# Side-chain replacements in a minibinder against Mediator subunit 31

The target was subunit 31 of Mediator, the coactivator complex of RNA polymerase II transcription, from the fungus Teratosphaeria. The site was a largely helical surface bearing aromatic, aliphatic and acidic side chains. All structures and binding outcomes below were computed, and none came from an experiment.

Target sequence: MASQQPNDGAKARDPDHYGGKSRFELELEVSDQAAFVQALGNPYYLHNLADSKVLYEPEFVAYIKYLRYWSSPEYIKYLSFPGPALKALDLLQEERFRKDMINPMVRDQLVADWSQAAIK

Starting binder, 88 residues: MSEETRKDFEKLEELIDELEELVEEGDPENVYTIMDIVLKIVLTIIRLKRRGEISNEELKRLRRRRMRARRKYRGSGMLEKARALENQ

In silico complex, binder last:
Amino acid sequence: MASQQPNDGAKARDPDHYGGKSRFELELEVSDQAAFVQALGNPYYLHNLADSKVLYEPEFVAYIKYLRYWSSPEYIKYLSFPGPALKALDLLQEERFRKDMINPMVRDQLVADWSQAAIK
Amino acid sequence: MSEETRKDFEKLEELIDELEELVEEGDPENVYTIMDIVLKIVLTIIRLKRRGEISNEELKRLRRRRMRARRKYRGSGMLEKARALENQ
Repeated sequence: MASQQPNDGAKARDPDHYGGKSRFELELEVSDQAAFVQALGNPYYLHNLADSKVLYEPEFVAYIKYLRYWSSPEYIKYLSFPGPALKALDLLQEERFRKDMINPMVRDQLVADWSQAAIK
Repeated sequence: MSEETRKDFEKLEELIDELEELVEEGDPENVYTIMDIVLKIVLTIIRLKRRGEISNEELKRLRRRRMRARRKYRGSGMLEKARALENQ
């Protein structure tokens, strides 16, 4: 029996995407997305994405818009450090931020800002 | 089928082949590379979906290949994940 992620399948694809999947396989897909969302909280990773020009791809913009569901209570529990990750996800919705990330001074400012937030 | 779509399917085949190779190696230092490959696969699938040029059955087949390789990797990398948590 498949364990469905609410909302995530209803928005992105037709009902056939839920049929036949085992609960274990669906959790693996969620875990893969969680790992990516978690990596967005690393300013060096964000800068690497800008360097490779991924941040400008329309497909990437569509993907990060889809991934906003990780801000809901059902999904935030899968994030070990949700603060920087979800902040990065919000900032990535803005074209200006995506353009700014090529600048290593912007990367370094985020390191300072998010390291301060993580010190508790 | 358009040349763009044919190139996208070729790219998917190459990316999944590379993913399978990295998983066979089992090197825990490949985590960043594996993540980058998975992202490229996802973006290529999104591009095909936006053009209406990939079927649900093709999506299911590609997902099975990727998840099979990923399941092998997770089986060999569980200790790695535990150590990453300990280093936080």

Each candidate carried replacements in the binder and was compared with the reference, the best design up to that point. Numbered helices are the binder's.

## The contact faces of helices 2 and 3

The first candidate changed leucine 43 to serine, lysine 49 to tryptophan and arginine 66 to aspartate. Only Leu43, on helix 2, had steady contacts, with target Glu59, Phe60 and Tyr63. Set against the starting design, this variant was predicted to be a far weaker binder. No reliable binding arrangement emerged, perhaps because a small polar serine could not cover the aromatic rings.

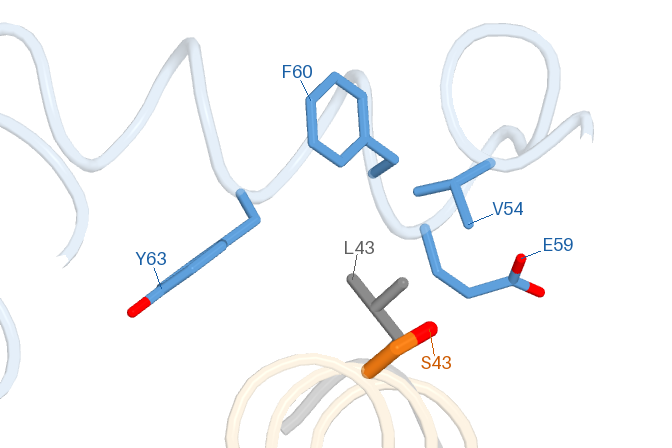
Leucine 43 to serine near target Val54, Glu59, Phe60 and Tyr63, with the old side chain gray, the new one orange and target residues blue. In every panel, a dashed line is a polar contact in that particular model; a bond that most other predictions lack is treated as absent in the text.

The second changed tyrosine 32 to lysine and arginine 71 to glutamate. Tyr32, on helix 2, rested against target Tyr45, while Arg71, on helix 3, had no lasting partner. Predicted affinity fell sharply, and the binder could not be placed with confidence. Charge beside an aromatic ring, or added acid near an acidic surface, may have been responsible.

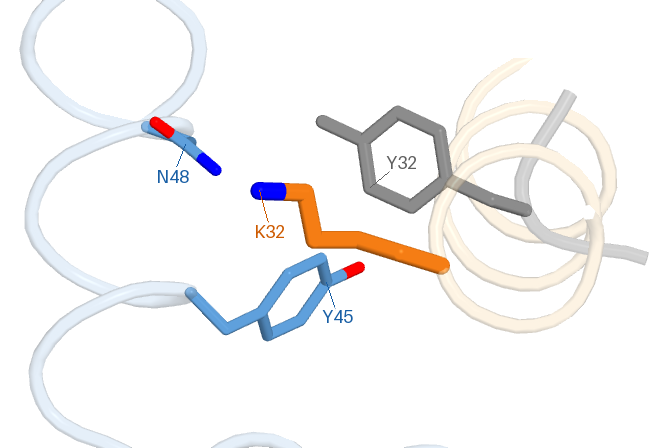
Tyrosine 32 to lysine, with target Tyr45 and Asn48.

Next came valine 38 to isoleucine, arginine 70 to serine and leucine 79 to glutamate, on helices 2, 3 and 4. Only Arg70 engaged the target, forming a salt bridge with Asp32. Under these replacements, predicted binding was better, and the candidate became the reference. Ser70 and Glu79 only grazed target Asp32 and Ala35, respectively, and Ile38 made no steady contact. The binder shifted, however, so that its Arg74 paired with target Asp32 and its Arg71 met target Phe24. The shorter serine may have allowed this reseating, though no replacement was tested alone.

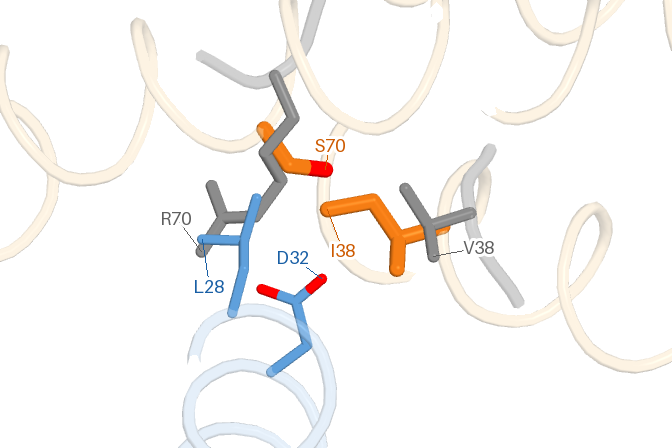
Arginine 70 to serine and valine 38 to isoleucine, with target Leu28 and Asp32.

## The arginines and the acidic surface

The fourth candidate combined tyrosine 32 to leucine, arginine 71 to proline and asparagine 87 to glutamate. Tyr32 had hydrogen-bonded to target Asn42 and lain against Tyr45, Arg71 had touched target Phe24, and Asn87 had no partner. The variant was predicted to bind about as well as the reference, which was retained. None of the new residues held a contact, and the binder shifted, losing some other contacts while its Arg66 reached target Leu28. The old contacts at positions 32 and 71 thus appeared dispensable here.

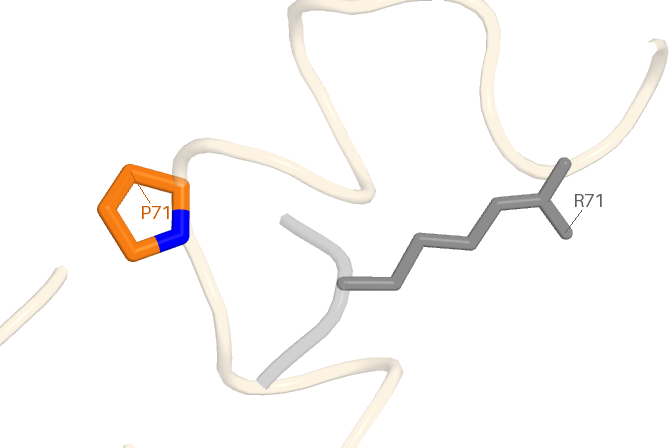
Close-up of arginine 71 to proline in the binder.

Changing arginine 71 to glycine and arginine 74 to proline altered the helix 3 partners of target Phe24 and Asp32. Computed affinity decreased. Both contacts vanished as the binder moved. Since position 71 had just tolerated proline, the likelier cause was the lost Arg74 salt bridge or disruption of the helix.

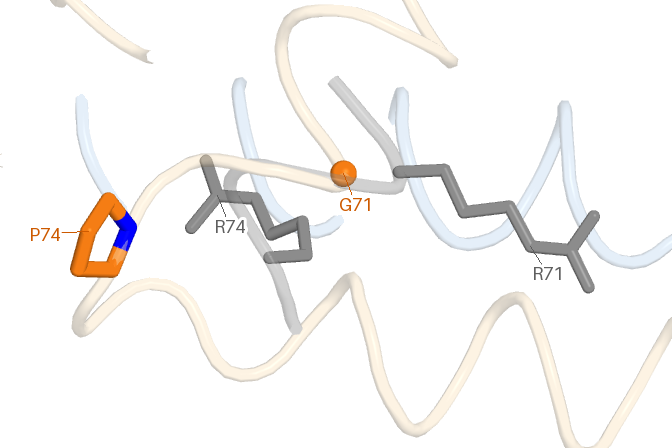
Close-up of arginine 74 to proline and arginine 71 to glycine.

The sixth candidate changed arginine 47 to glutamine and glutamate 79 to arginine. Arg47, on helix 2, had lain along target Glu59 and formed a salt bridge with it, while Glu79 had brushed target Ala35. Modelled binding was much worse. The binder adopted a different orientation with neither new residue engaged, suggesting that the charge pair had helped to position it.

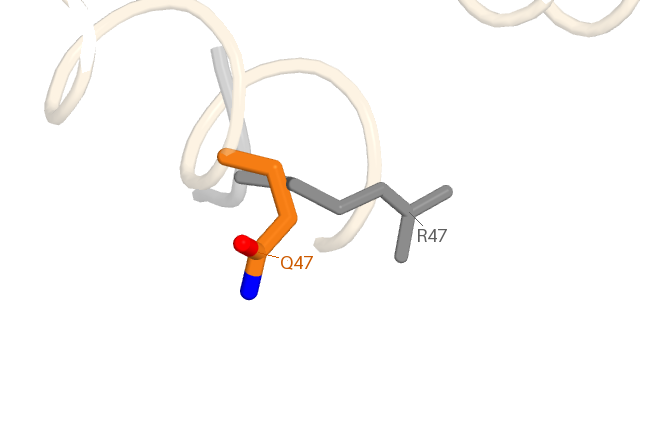
Close-up of arginine 47 to glutamine in the binder.

Valine 42 to isoleucine, arginine 63 to lysine and arginine 66 to phenylalanine followed. Val42 had touched target Tyr63, Arg63 had paired with target Glu29 close to the like-charged Lys21, and Arg66 had paired with target Asp32. This variant was a weaker predicted binder than the reference. Ile42 kept its contact, but the binder shifted and both salt bridges disappeared, a plausible contribution to the decline.

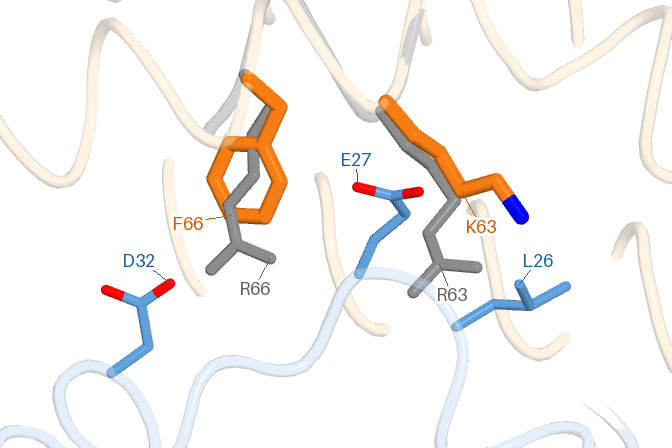
Arginine 63 to lysine and arginine 66 to phenylalanine, with target Leu26, Glu27 and Asp32.

The eighth changed arginine 47 to lysine, arginine 63 to methionine and glutamate 79 to aspartate, at residues that had met target Glu59, Glu29 and Ala35, respectively. Expected affinity declined. Lys47 still lay against target Glu59 but formed no salt bridge, and the other new residues lost contact. A new pairing of binder Arg64 with target Glu25 apparently did not compensate. Lysine may have lacked the reach and broad hydrogen-bonding tip of arginine.

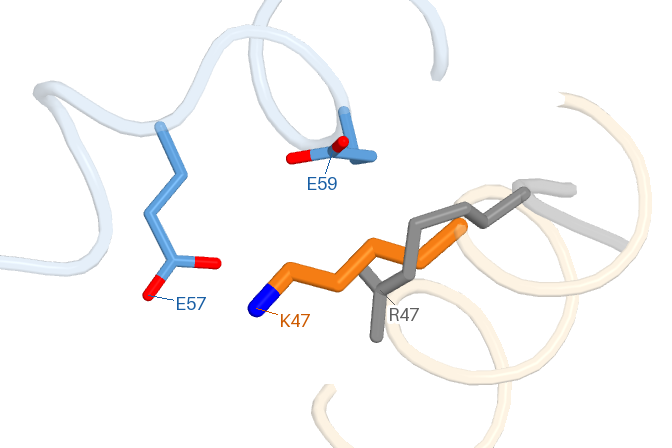
Arginine 47 to lysine, with target Glu57 and Glu59.

## Along helix 2

The ninth candidate paired tyrosine 32 to isoleucine with arginine 47 to tyrosine, at the residues facing target Asn42 and Tyr45 and target Glu59, respectively. Predicted binding was far worse, with no dependable placement. Leucine had been tolerated at position 32, so suspicion fell mainly on the loss of Arg47.

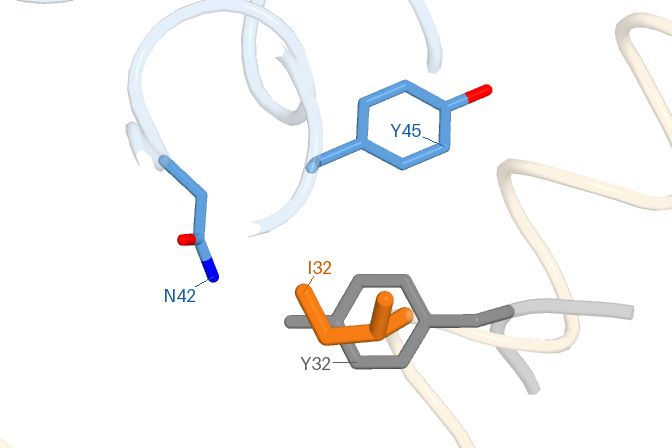
Tyrosine 32 to isoleucine, with target Asn42 and Tyr45.

The tenth changed tyrosine 32 to phenylalanine and valine 42 to isoleucine. Tyr32 had engaged target Asn42 and Tyr45, and Val42 target Tyr63. The variant was computed to be a weaker binder than the reference. Phe32 gave up the hydrogen bond and lay against target Tyr44, Tyr45 and Asn48, while Ile42 stayed on target Tyr63. The contacts did not single out a cause, although both candidates containing Ile42 had lost ground.

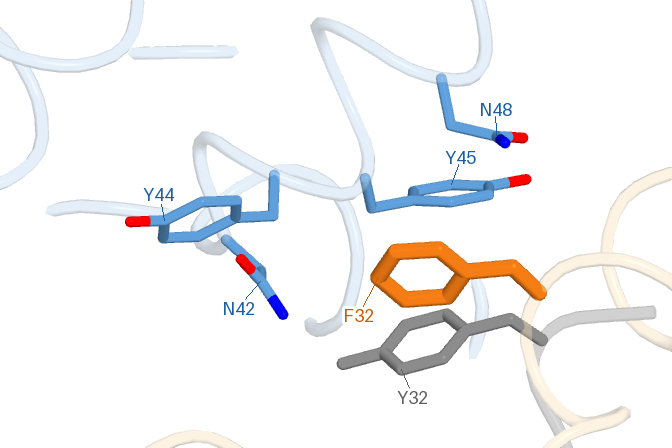
Tyrosine 32 to phenylalanine, with target Asn42, Tyr44, Tyr45 and Asn48.

Arginine 47 to isoleucine and arginine 50 to lysine altered neighbouring side chains that both formed salt bridges with target Glu59. Modelled affinity dropped steeply. Ile47 still touched that glutamate, but Lys50 did not, and helix 3 lost its hold on target Glu29. Packing alone seemed a poor substitute for charge pairing.

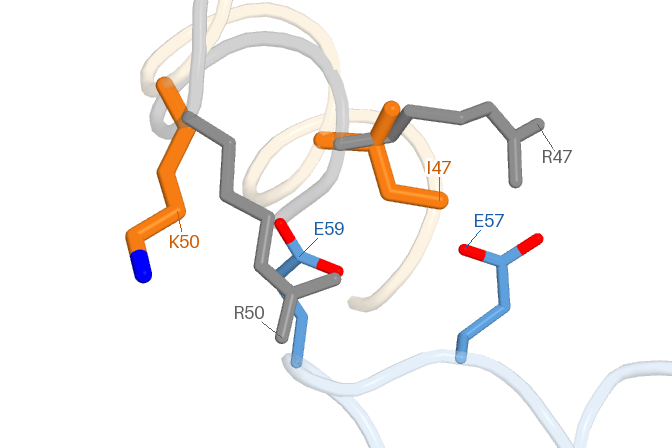
Arginine 47 to isoleucine and arginine 50 to lysine, with target Glu57 and Glu59.

The next candidate changed leucine 39 to lysine and arginine 71 to methionine. Leu39 had sat among target Phe36, Val54, Phe60 and Tyr63, and Arg71 against target Phe24. Binding was predicted to be much worse, and no credible complex was obtained. Burying a charge in that hydrophobic cluster was the probable cost.

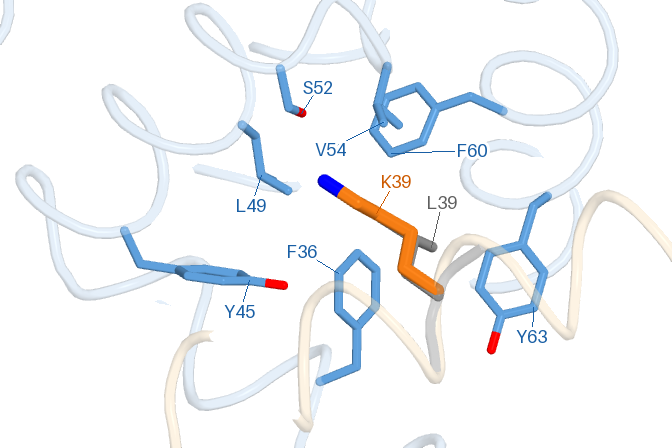
Leucine 39 to lysine, with target residues including Phe36, Val54, Phe60 and Tyr63.

Isoleucine 46 to aspartate and arginine 74 to isoleucine came next. Ile46 had lain against target Glu59 and Tyr63, and Arg74 had paired with target Asp32. This variant was a far weaker predicted binder than the reference, with no well-defined position. Aspartate would be expected to repel target Glu59, and isoleucine could not form the salt bridge, so either may have contributed.

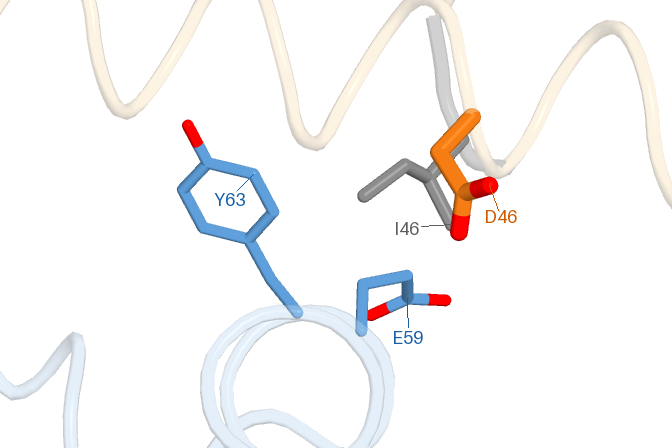
Isoleucine 46 to aspartate, with target Glu59 and Tyr63.

The fourteenth changed arginine 47 to serine and serine 70 to valine, at the partner of target Glu59 and a residue just touching target Asp32. Predicted affinity decreased greatly. Neither new residue held a contact, the binder slid, and its Ile46 also left target Glu59. This again suggested an anchoring role for Arg47.

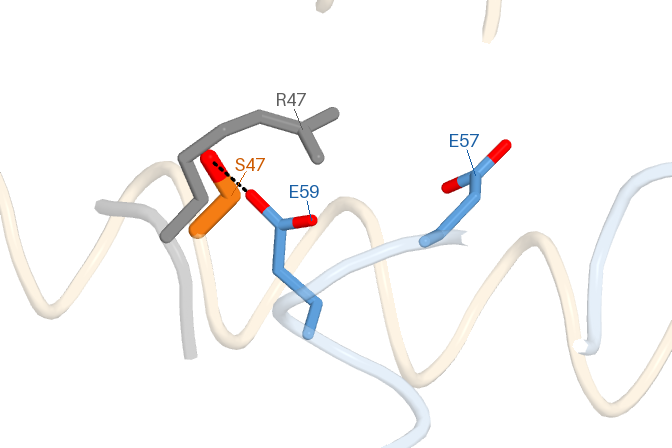
Arginine 47 to serine, with target Glu57 and Glu59.

The fifteenth combined tyrosine 32 to phenylalanine with methionine 35 to isoleucine. Tyr32 had engaged target Asn42 and Tyr45, and Met35 target Ala39 and Tyr45. Computed binding was better, and this candidate became the reference. Phe32 met target Ala39, Asn42 and Tyr45, Ile35 settled against target Ala35, Phe36 and Ala39, and binder Asp36 gained a hydrogen bond to target Tyr45. Since Phe32 had earlier appeared in a less favorable candidate, the gain may have reflected the fit of compact Ile35 over the alanines, or the two replacements together.

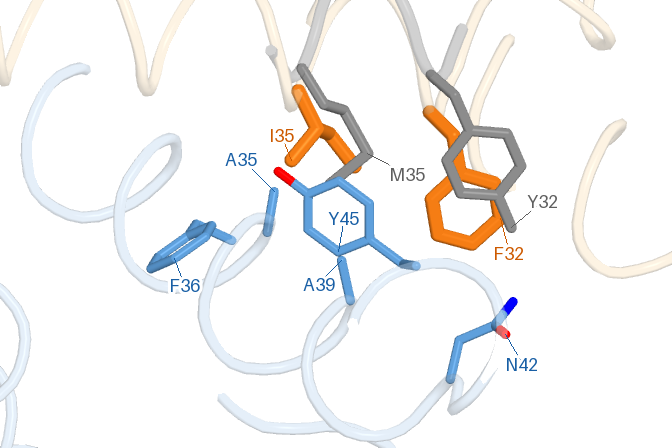
Methionine 35 to isoleucine and tyrosine 32 to phenylalanine, with target Ala35, Phe36, Ala39, Asn42 and Tyr45.

The sixteenth changed isoleucine 46 to methionine and glutamate 53 to methionine. Ile46 had touched target Glu59 and Tyr63, whereas Glu53 lay in a loop without a partner. The variant was predicted to be a stronger binder and replaced the reference. Met46 kept the same partners and Met53 had none, so the contacts did not explain the gain. A more flexible fit on target Tyr63, or less negative charge on the binder, may have helped.

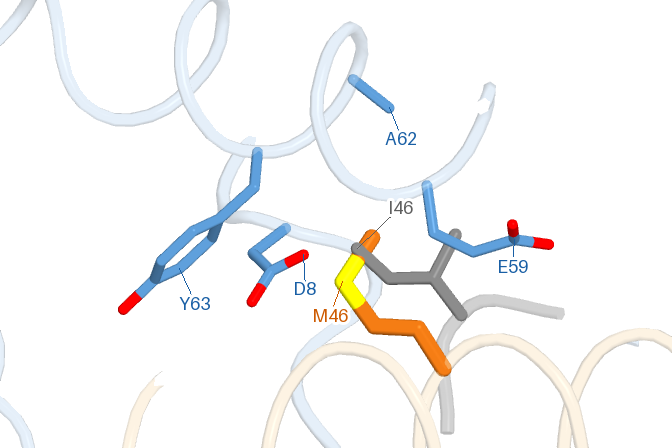
Isoleucine 46 to methionine, with target Asp8, Glu59, Ala62 and Tyr63.

## Packing positions on both helices

The following candidate changed methionine 46 to lysine, methionine 67 to tryptophan and arginine 71 to isoleucine. Met46 had met target Glu59 and Tyr63, Met67 target Glu25 and Leu28, and Arg71 target Phe24 and Leu28. Expected affinity fell sharply. Ile71 kept its partners, and Trp67 added target Glu29 and a hydrogen bond to Glu25. However, Lys46 left target Glu59, and binder Arg47 lost its salt bridge there. Lysine may have disturbed the neighbouring arginine, or tryptophan the seating of the helices.

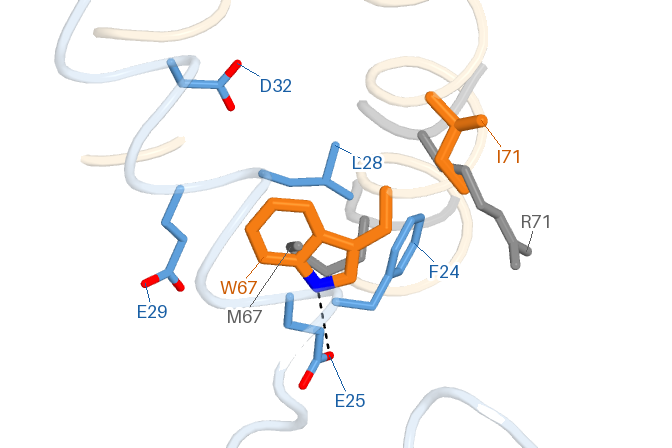
Methionine 67 to tryptophan and arginine 71 to isoleucine, with target Phe24, Glu25, Leu28, Glu29 and Asp32.

Leucine 43 to phenylalanine was then combined with methionine 67 to tryptophan. Leu43 had rested on target Glu59, Phe60 and Tyr63, and Met67 on target Glu25 and Leu28. Predicted binding was much worse. Phe43 kept the same partners, and Trp67 extended to target Lys21 and Glu29. Despite other new contacts, the binder shifted, separating its Ile35, Ile38 and Arg47 from target Ala35, Asp32 and Glu57, respectively. The larger rings may have pushed helix 2 out of place.

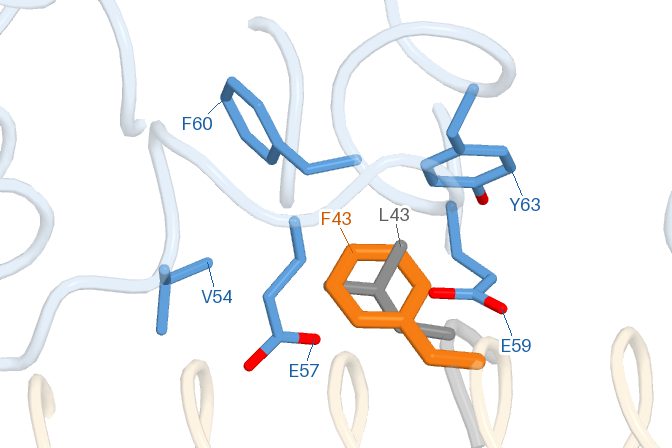
Leucine 43 to phenylalanine, with target Val54, Glu57, Glu59, Phe60 and Tyr63.

## The assembled interface

The best design overall was the sixteenth candidate, which carried Phe32, Ile35, Ile38, Met46, Met53, Ser70 and Glu79. It was predicted to bind far better than the starting design, through a confidently modelled interface.

Final binder: MSEETRKDFEKLEELIDELEELVEEGDPENVFTIIDIILKIVLTIMRLKRRGMISNEELKRLRRRRMRASRKYRGSGMEEKARALENQ

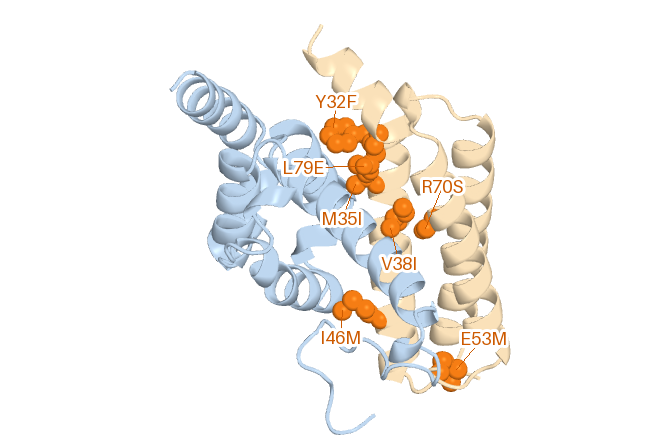
The final complex, with the target pale blue, the binder pale orange and side chains that differ from the start shown as orange spheres.

The predictions favored a nonpolar stripe of moderately sized side chains on helix 2. Binder Leu39, Val42, Leu43 and Met46 covered the target cluster of Phe36, Phe60 and Tyr63, while binder Phe32 and Ile35 met the surface around target Ala39, and binder Asp36 hydrogen-bonded to target Tyr45. On helix 3, Met67 and Arg71 covered target Leu28, although position 71 appeared more forgiving.

They also favored arginines facing the target's acids: Arg47 and Arg50 at target Glu59, Arg63 near target Glu25 and Glu29, and Arg66 and Arg74 at target Asp32, beside a small Ser70. Every candidate that replaced Arg47 fared worse, even with lysine, although each carried other replacements. With the same caveat, the predictions argued against charged or small polar residues at binder positions 39, 43 and 46, isoleucine at 42, and large rings at 43 and 67, even where a ring added contacts.